# Fitting a nanobody to a mixed surface on a RidA family protein

The site on this RidA family protein posed a problem of mixed chemistry. Exposed aromatic and aliphatic side chains lay among acidic and basic ones, so a binder had to cover nonpolar surface while leaving nearby charges paired or solvated. All structures and binding effects described here were computed, and none was measured.

Target: MERLSSGSTWEERSGYSRAVVSNGFVFVSATAATGQDGEVLCKGDLHGQTRAIFLKLEEVLTRAGSGLDRVVQTRLYITDIARWAEAGRAHAEVFGDARPAMSLVHVLPFLDPDMLIEGELVAAVG

Starting nanobody: QVQLQESGGGLVQAGESLRLSCAASGGTSSLYAMGWFRQAPGKEREFVASILVKSGKTYAMDFVKGRFTISRDNSKNTLYLQMNSLKPEDTAVYYCAAIDAPPDSIGIDFEQYWGQGTQVTVSS

Residues are numbered sequentially along each chain, not by an antibody scheme. Each step applied a set of swaps to the running best, initially the starting nanobody, and was compared with it. All swaps were in the binder.

## CDR2 and the acidic residues of CDR3

Step 1 combined S50M, D104E and D109N and was predicted to weaken binding. Binder S50 had hydrogen-bonded to the backbone of target L111, and D104 had formed a salt bridge with target R18, while D109 made little contact. The variant had no reliable pose. Methionine lacks the hydroxyl and glutamate moves the charge outward, so either could have disturbed a close polar fit.

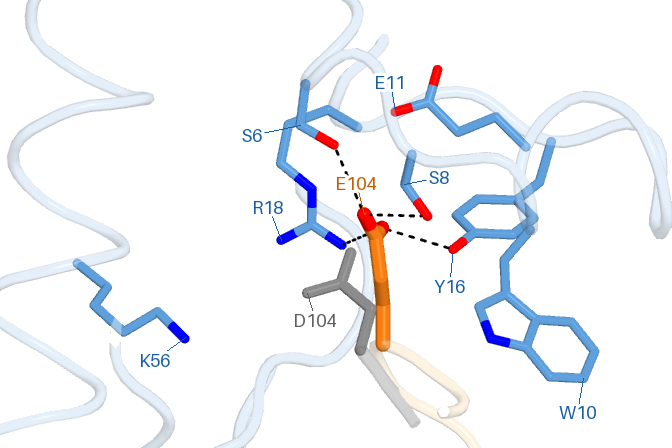
D104E near target W10, E11 and R18, with the old side chain gray, the new one orange and target residues blue, as in all close-ups. In every panel, a dashed line is a polar contact in that particular model; the discussion ignores those that don't recur across predictions.

In step 2, D100E, F110Y and E111D ranked worse, and the complex could not be modelled with confidence. Of these binder residues, only D100 had a firm contact, a salt bridge to target R13. That pairing may depend on side-chain length, although the swap was not isolated.

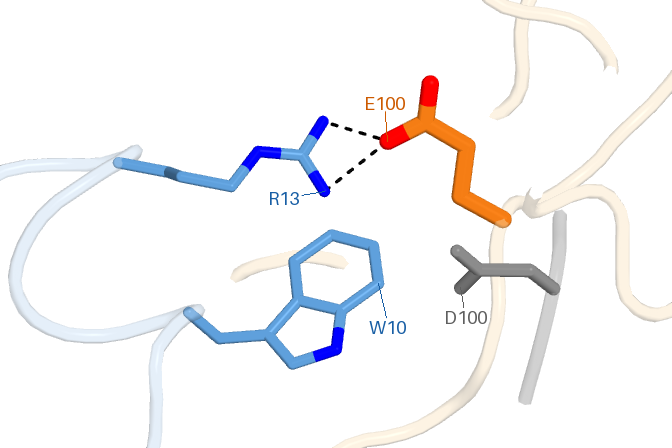
D100E beside target W10 and R13.

Step 3, L52N with A101L, left predicted binding about the same. Binder N52 hydrogen-bonded to target D112, where leucine had only rested against it, and L101 gained contact with target T9 and W10. These plausible contacts brought no net benefit, and the starting design was kept.

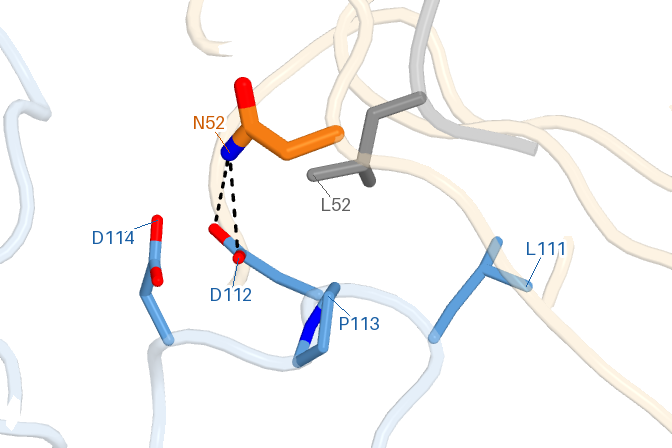
L52N beside the target stretch from L111 to D114.

For L52P, D104Q and I106Q in step 4, the predicted effect was negative. Binder I106 had lain against target F110 and E118, and glutamine made this position polar. The other swaps removed the charge facing target R18 and constrained the CDR2 backbone. With no dependable pose, these possible costs could not be separated.

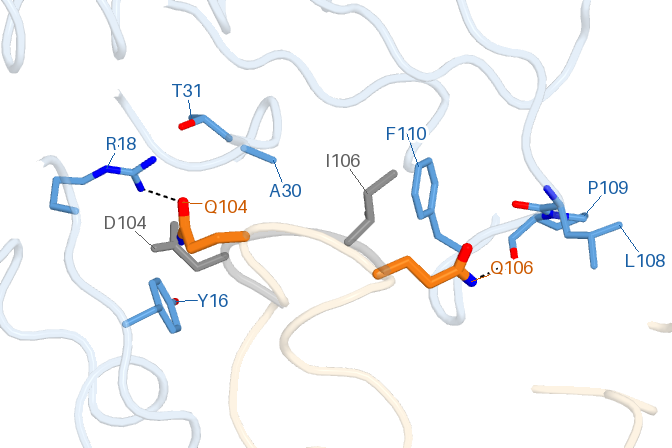
D104Q and I106Q with target Y16, R18, A30 and F110.

## The target's P109–M115 loop and its neighbours

Step 5 introduced L52S, Y59M and P103Q and was predicted to bind far better. Binder S52 hydrogen-bonded to target D112 and D114, and binder S55 also engaged D114. M59 covered target P109 as well as P113, which tyrosine had already reached. Q103 gave up proline's packing against target M115, and binder D104 and S105 lost hydrogen bonds to the target backbone. Small hydroxyls facing the aspartates and wider coverage of the prolines probably outweighed those losses. This became the running best.

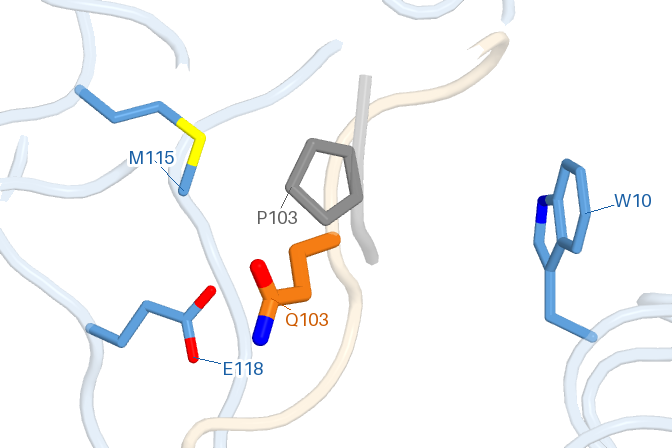
P103Q among target W10, M115 and E118.

Y32Q, A33P and D104R, in step 6, ranked far worse and yielded no trustworthy pose. Binder Y32 had contacted target G38, and A33 had fitted against target L111 and D112. Arginine at 104 replaced the partner of target R18 with a like charge, a likely penalty, though the CDR1 swaps may also have contributed.

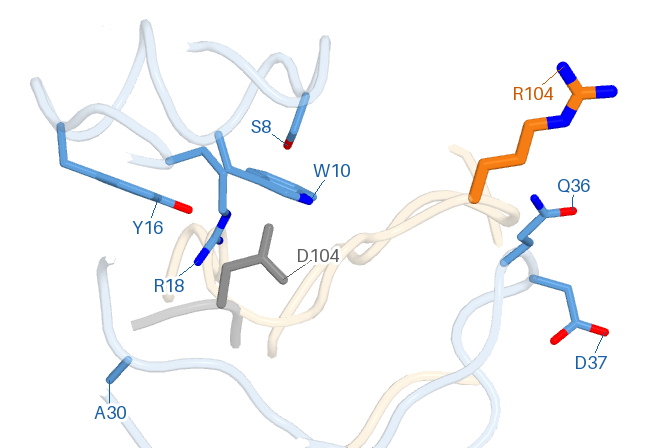
D104R laid onto the earlier design's pose, near target W10, Y16 and R18.

Step 7 paired M34I with M59L and was predicted to strengthen binding. Binder position 34 still only grazed target L111, and L59 kept methionine's contacts with target P109 and P113. Elsewhere, binder Y32 gained a hydrogen bond to the backbone of target G38, and Q103 settled against target W10. The less flexible leucine may suit the proline rings, but the swapped residues' contacts did not explain the gain. Both swaps were carried forward.

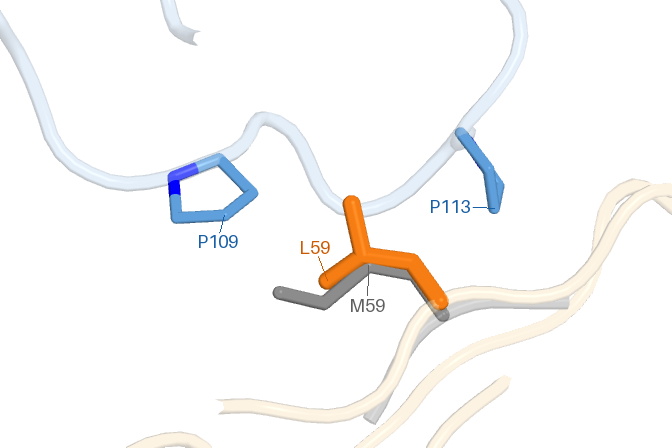
M59L against target P109 and P113.

## The tip of CDR3

With A33V and I106W, step 8 was predicted to bind far worse, and its placement on the target was uncertain. Binder A33 had sat against target L111 and D112, and I106 among target A30, Y77, V107 and F110. Both swaps added bulk at occupied sites, so crowding was a reasonable explanation.

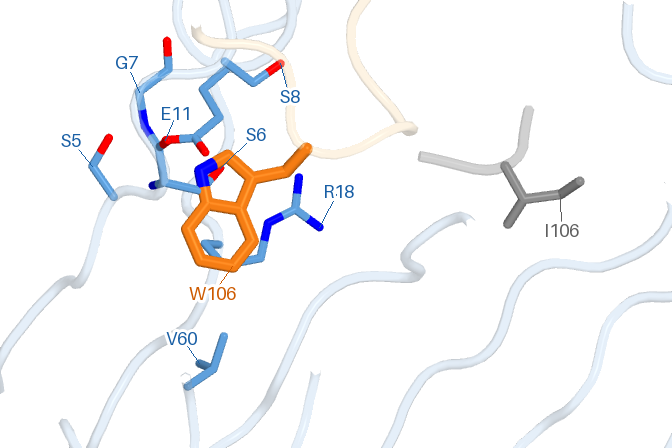
I106W laid onto the earlier design's pose, with target S8, E11 and R18.

The predicted effect of Q103V and E111R in step 9 was strongly negative. Binder Q103 had touched target W10 and hydrogen-bonded to the backbone of target L111, and the shorter, nonpolar valine did neither. Binder R111 made only slight contact with target W10 and R13. Binder Y32 also lost its hold on target D112, and I99 on target W10, suggesting that the disturbance spread beyond the swapped sites.

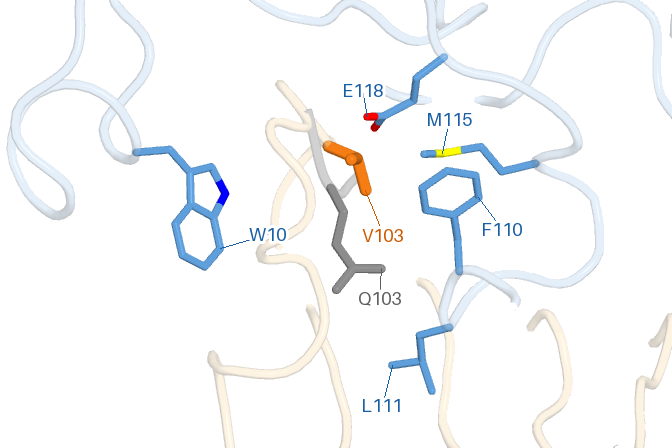
Q103V near target W10, L111 and M115.

Step 10 made the swaps S52R, Q103P and S105D and ranked far worse. New salt bridges joined binder R52 to target E39 and D112, and D105 to target R18. However, D105 also lay near the like charge of target E11. P103 traded glutamine's contacts for target M115, and binder S52 and S55 no longer supplied hydrogen bonds to target D114. The added ion pairs apparently did not repay the loss of the compact polar network.

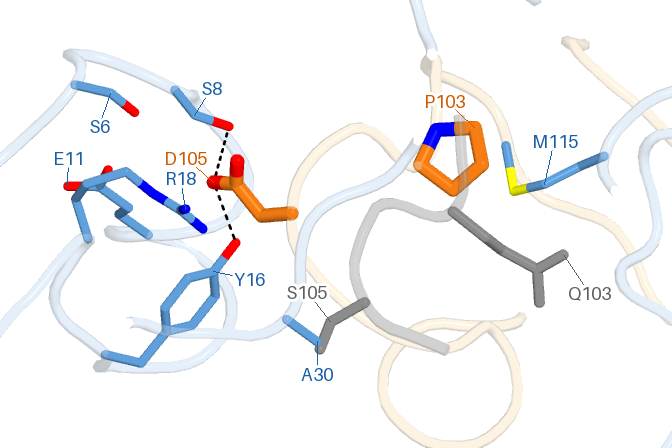
S105D and Q103P near target E11, R18 and M115, with the old binder laid onto the new pose.

## The polar rim around target D112 and D114

In step 11, K57H, G107R and I108V were predicted to bind better. Binder H57 hydrogen-bonded to target D114, where lysine had only packed, while S52 let go of that aspartate. R107 had no persistent target contact, and V108 lost isoleucine's contact with target S14 and Y16. Histidine offered the clearest chemical explanation, but its contribution was not isolated. All three swaps entered the running best.

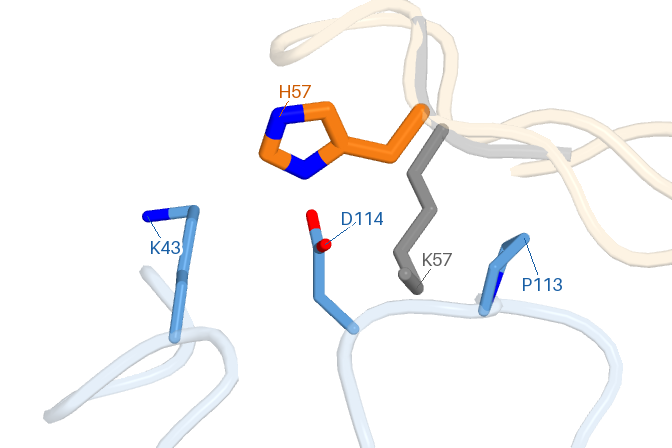
K57H beside target K43, P113 and D114.

Step 12, S55L with E111D, was predicted to weaken binding sharply. Binder L55 still touched target K43 but could not keep serine's hydrogen bond to target D114. Binder D111 gained contact with target W10 and a hydrogen bond to target S14. The result suggested that a polar partner for D114 mattered more than those additions.

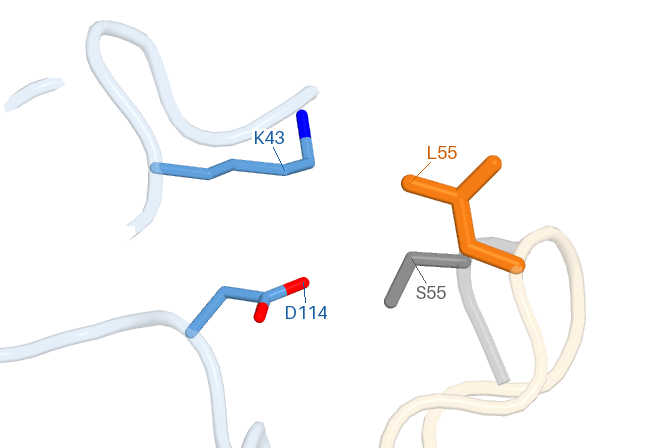
S55L with target K43 and D114.

Y32K and I106M ranked worse in step 13. Binder K32 hydrogen-bonded to the backbone of target D37 instead of G38 and lacked tyrosine's contact with target D112. M106 lay against target Y16, abandoning target Y77, F110 and E118, and binder Q103 lost its bond to target L111. The flexible replacements seemed to fill these sites less well than the ring and the branched chain had.

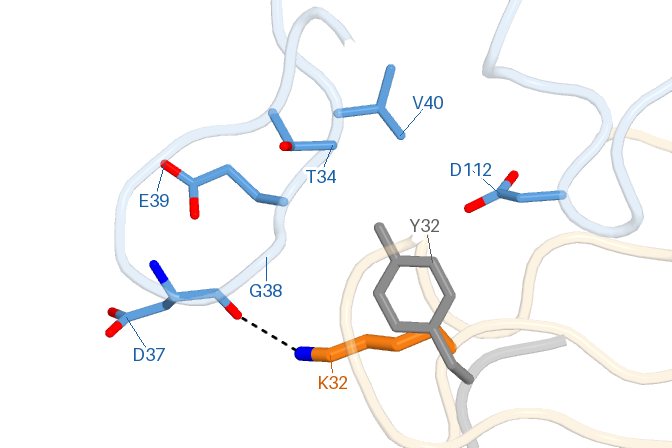
Y32K near target D37, G38 and D112.

For step 14, comprising Y32H, S52A and D100Q, the predicted effect was strongly negative. Binder H32 hydrogen-bonded to target D112 but left target G38. A52 lost serine's bond to D112, and neutral Q100 lost the salt bridge to target R13. The pose shifted, separating binder I99 and P102 from target W10. Removing polar anchors on both CDR2 and CDR3 may have allowed that movement.

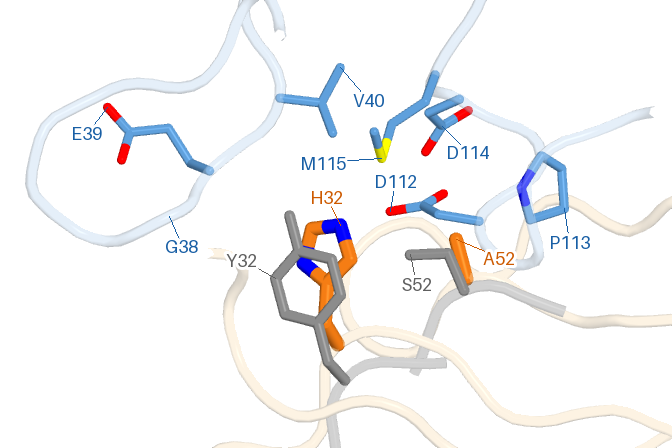
Y32H and S52A near target G38, D112 and D114.

## The nonpolar patch around target L111

Step 15 tested S50D with I99V and was predicted to bind far worse, with no convincing pose. Binder S50 and I99 had both lain against target L111, and I99 also reached target W10. Aspartate would bring a charge to this nonpolar contact, and valine would cover less of it.

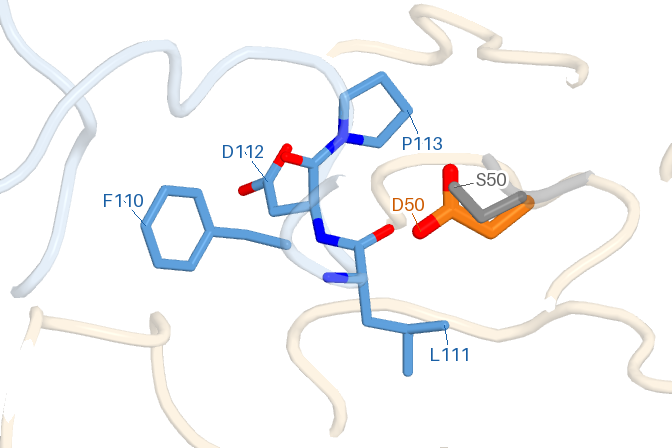
S50D laid onto the earlier design's pose, beside target F110, L111 and D112.

L59W, I99F and V108L ranked far worse in step 16, again without a well-defined complex. Binder L59 had fitted target P109 and P113, and I99 target W10 and L111, while V108 was peripheral. The larger aromatic rings may have exceeded the available space.

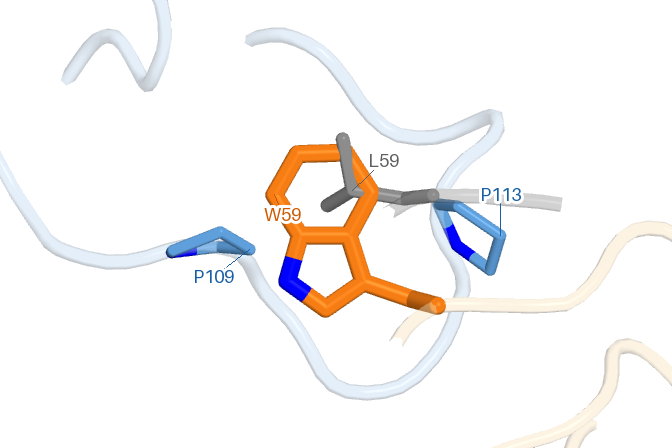
L59W beside target P109 and P113.

In step 17, S50A and A101F were predicted to weaken binding greatly, and no pose was dependable. Alanine removed the binder hydroxyl that had bonded to the backbone of target L111. Phenylalanine added a large ring where binder A101 had only brushed target T9 and W10. Leucine had been tolerated there in step 3, which pointed tentatively to S50A, though a rigid ring might also have clashed.

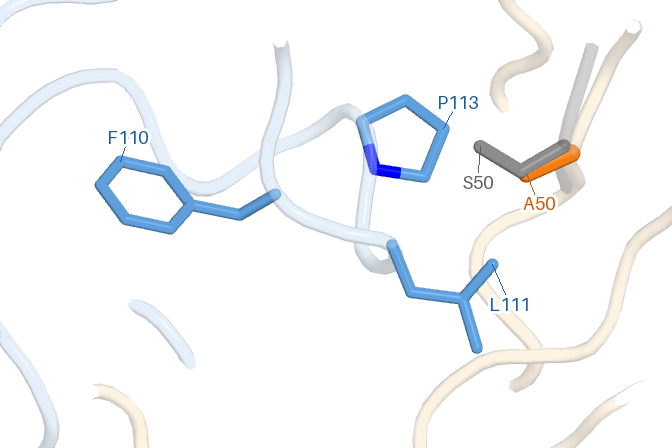
S50A beside target F110, L111 and P113.

## The resulting complex

The best design overall came from step 11. It carried M34I, L52S, K57H, Y59L, P103Q, G107R and I108V, had a confidently modelled interface, and was predicted to bind far better than the start.

Best design: QVQLQESGGGLVQAGESLRLSCAASGGTSSLYAIGWFRQAPGKEREFVASISVKSGHTLAMDFVKGRFTISRDNSKNTLYLQMNSLKPEDTAVYYCAAIDAPQDSIRVDFEQYWGQGTQVTVSS

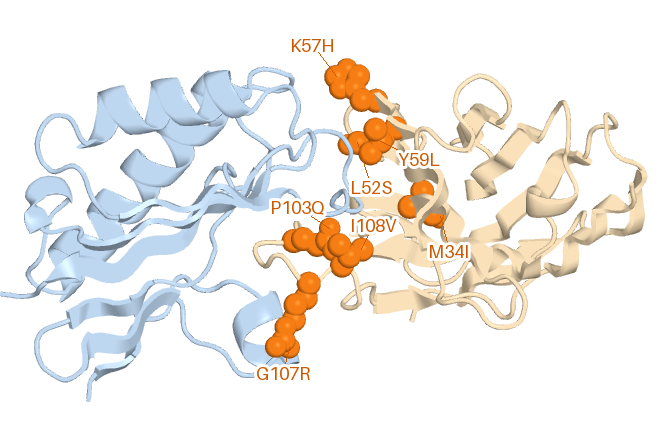
The whole final complex, with the target pale blue, the binder pale orange and side chains that differ from the start as orange spheres.

## What this target wants from a binder

The predictions favored closely fitted nonpolar side chains over the target's exposed hydrophobic residues. Binder A33 and I99 met target L111, with I99 also reaching W10. Leucine at binder 59 spanned target P109 and P113, and isoleucine at 106 lay against target Y77 and F110. Framework residues F37, F47 and M61 extended this coverage.

Around that patch, the predictions favored compact hydrogen-bonding groups: binder S52 for target D112, S55 and H57 for target D114, and S50 and Q103 for the backbone of target L111. Binder Y32 supplied both a ring and a hydrogen bond at target G38. Aspartates at binder 100 and 104 paired with target R13 and R18.

Designs ranked worse when they added bulk at binder 33, 99 or 106, put tryptophan at 59, replaced the serines at 50, 52 or 55, or altered either aspartate. Extra salt bridges did not ensure better predicted binding. Because every step combined swaps, these preferences remain inferences about individual positions.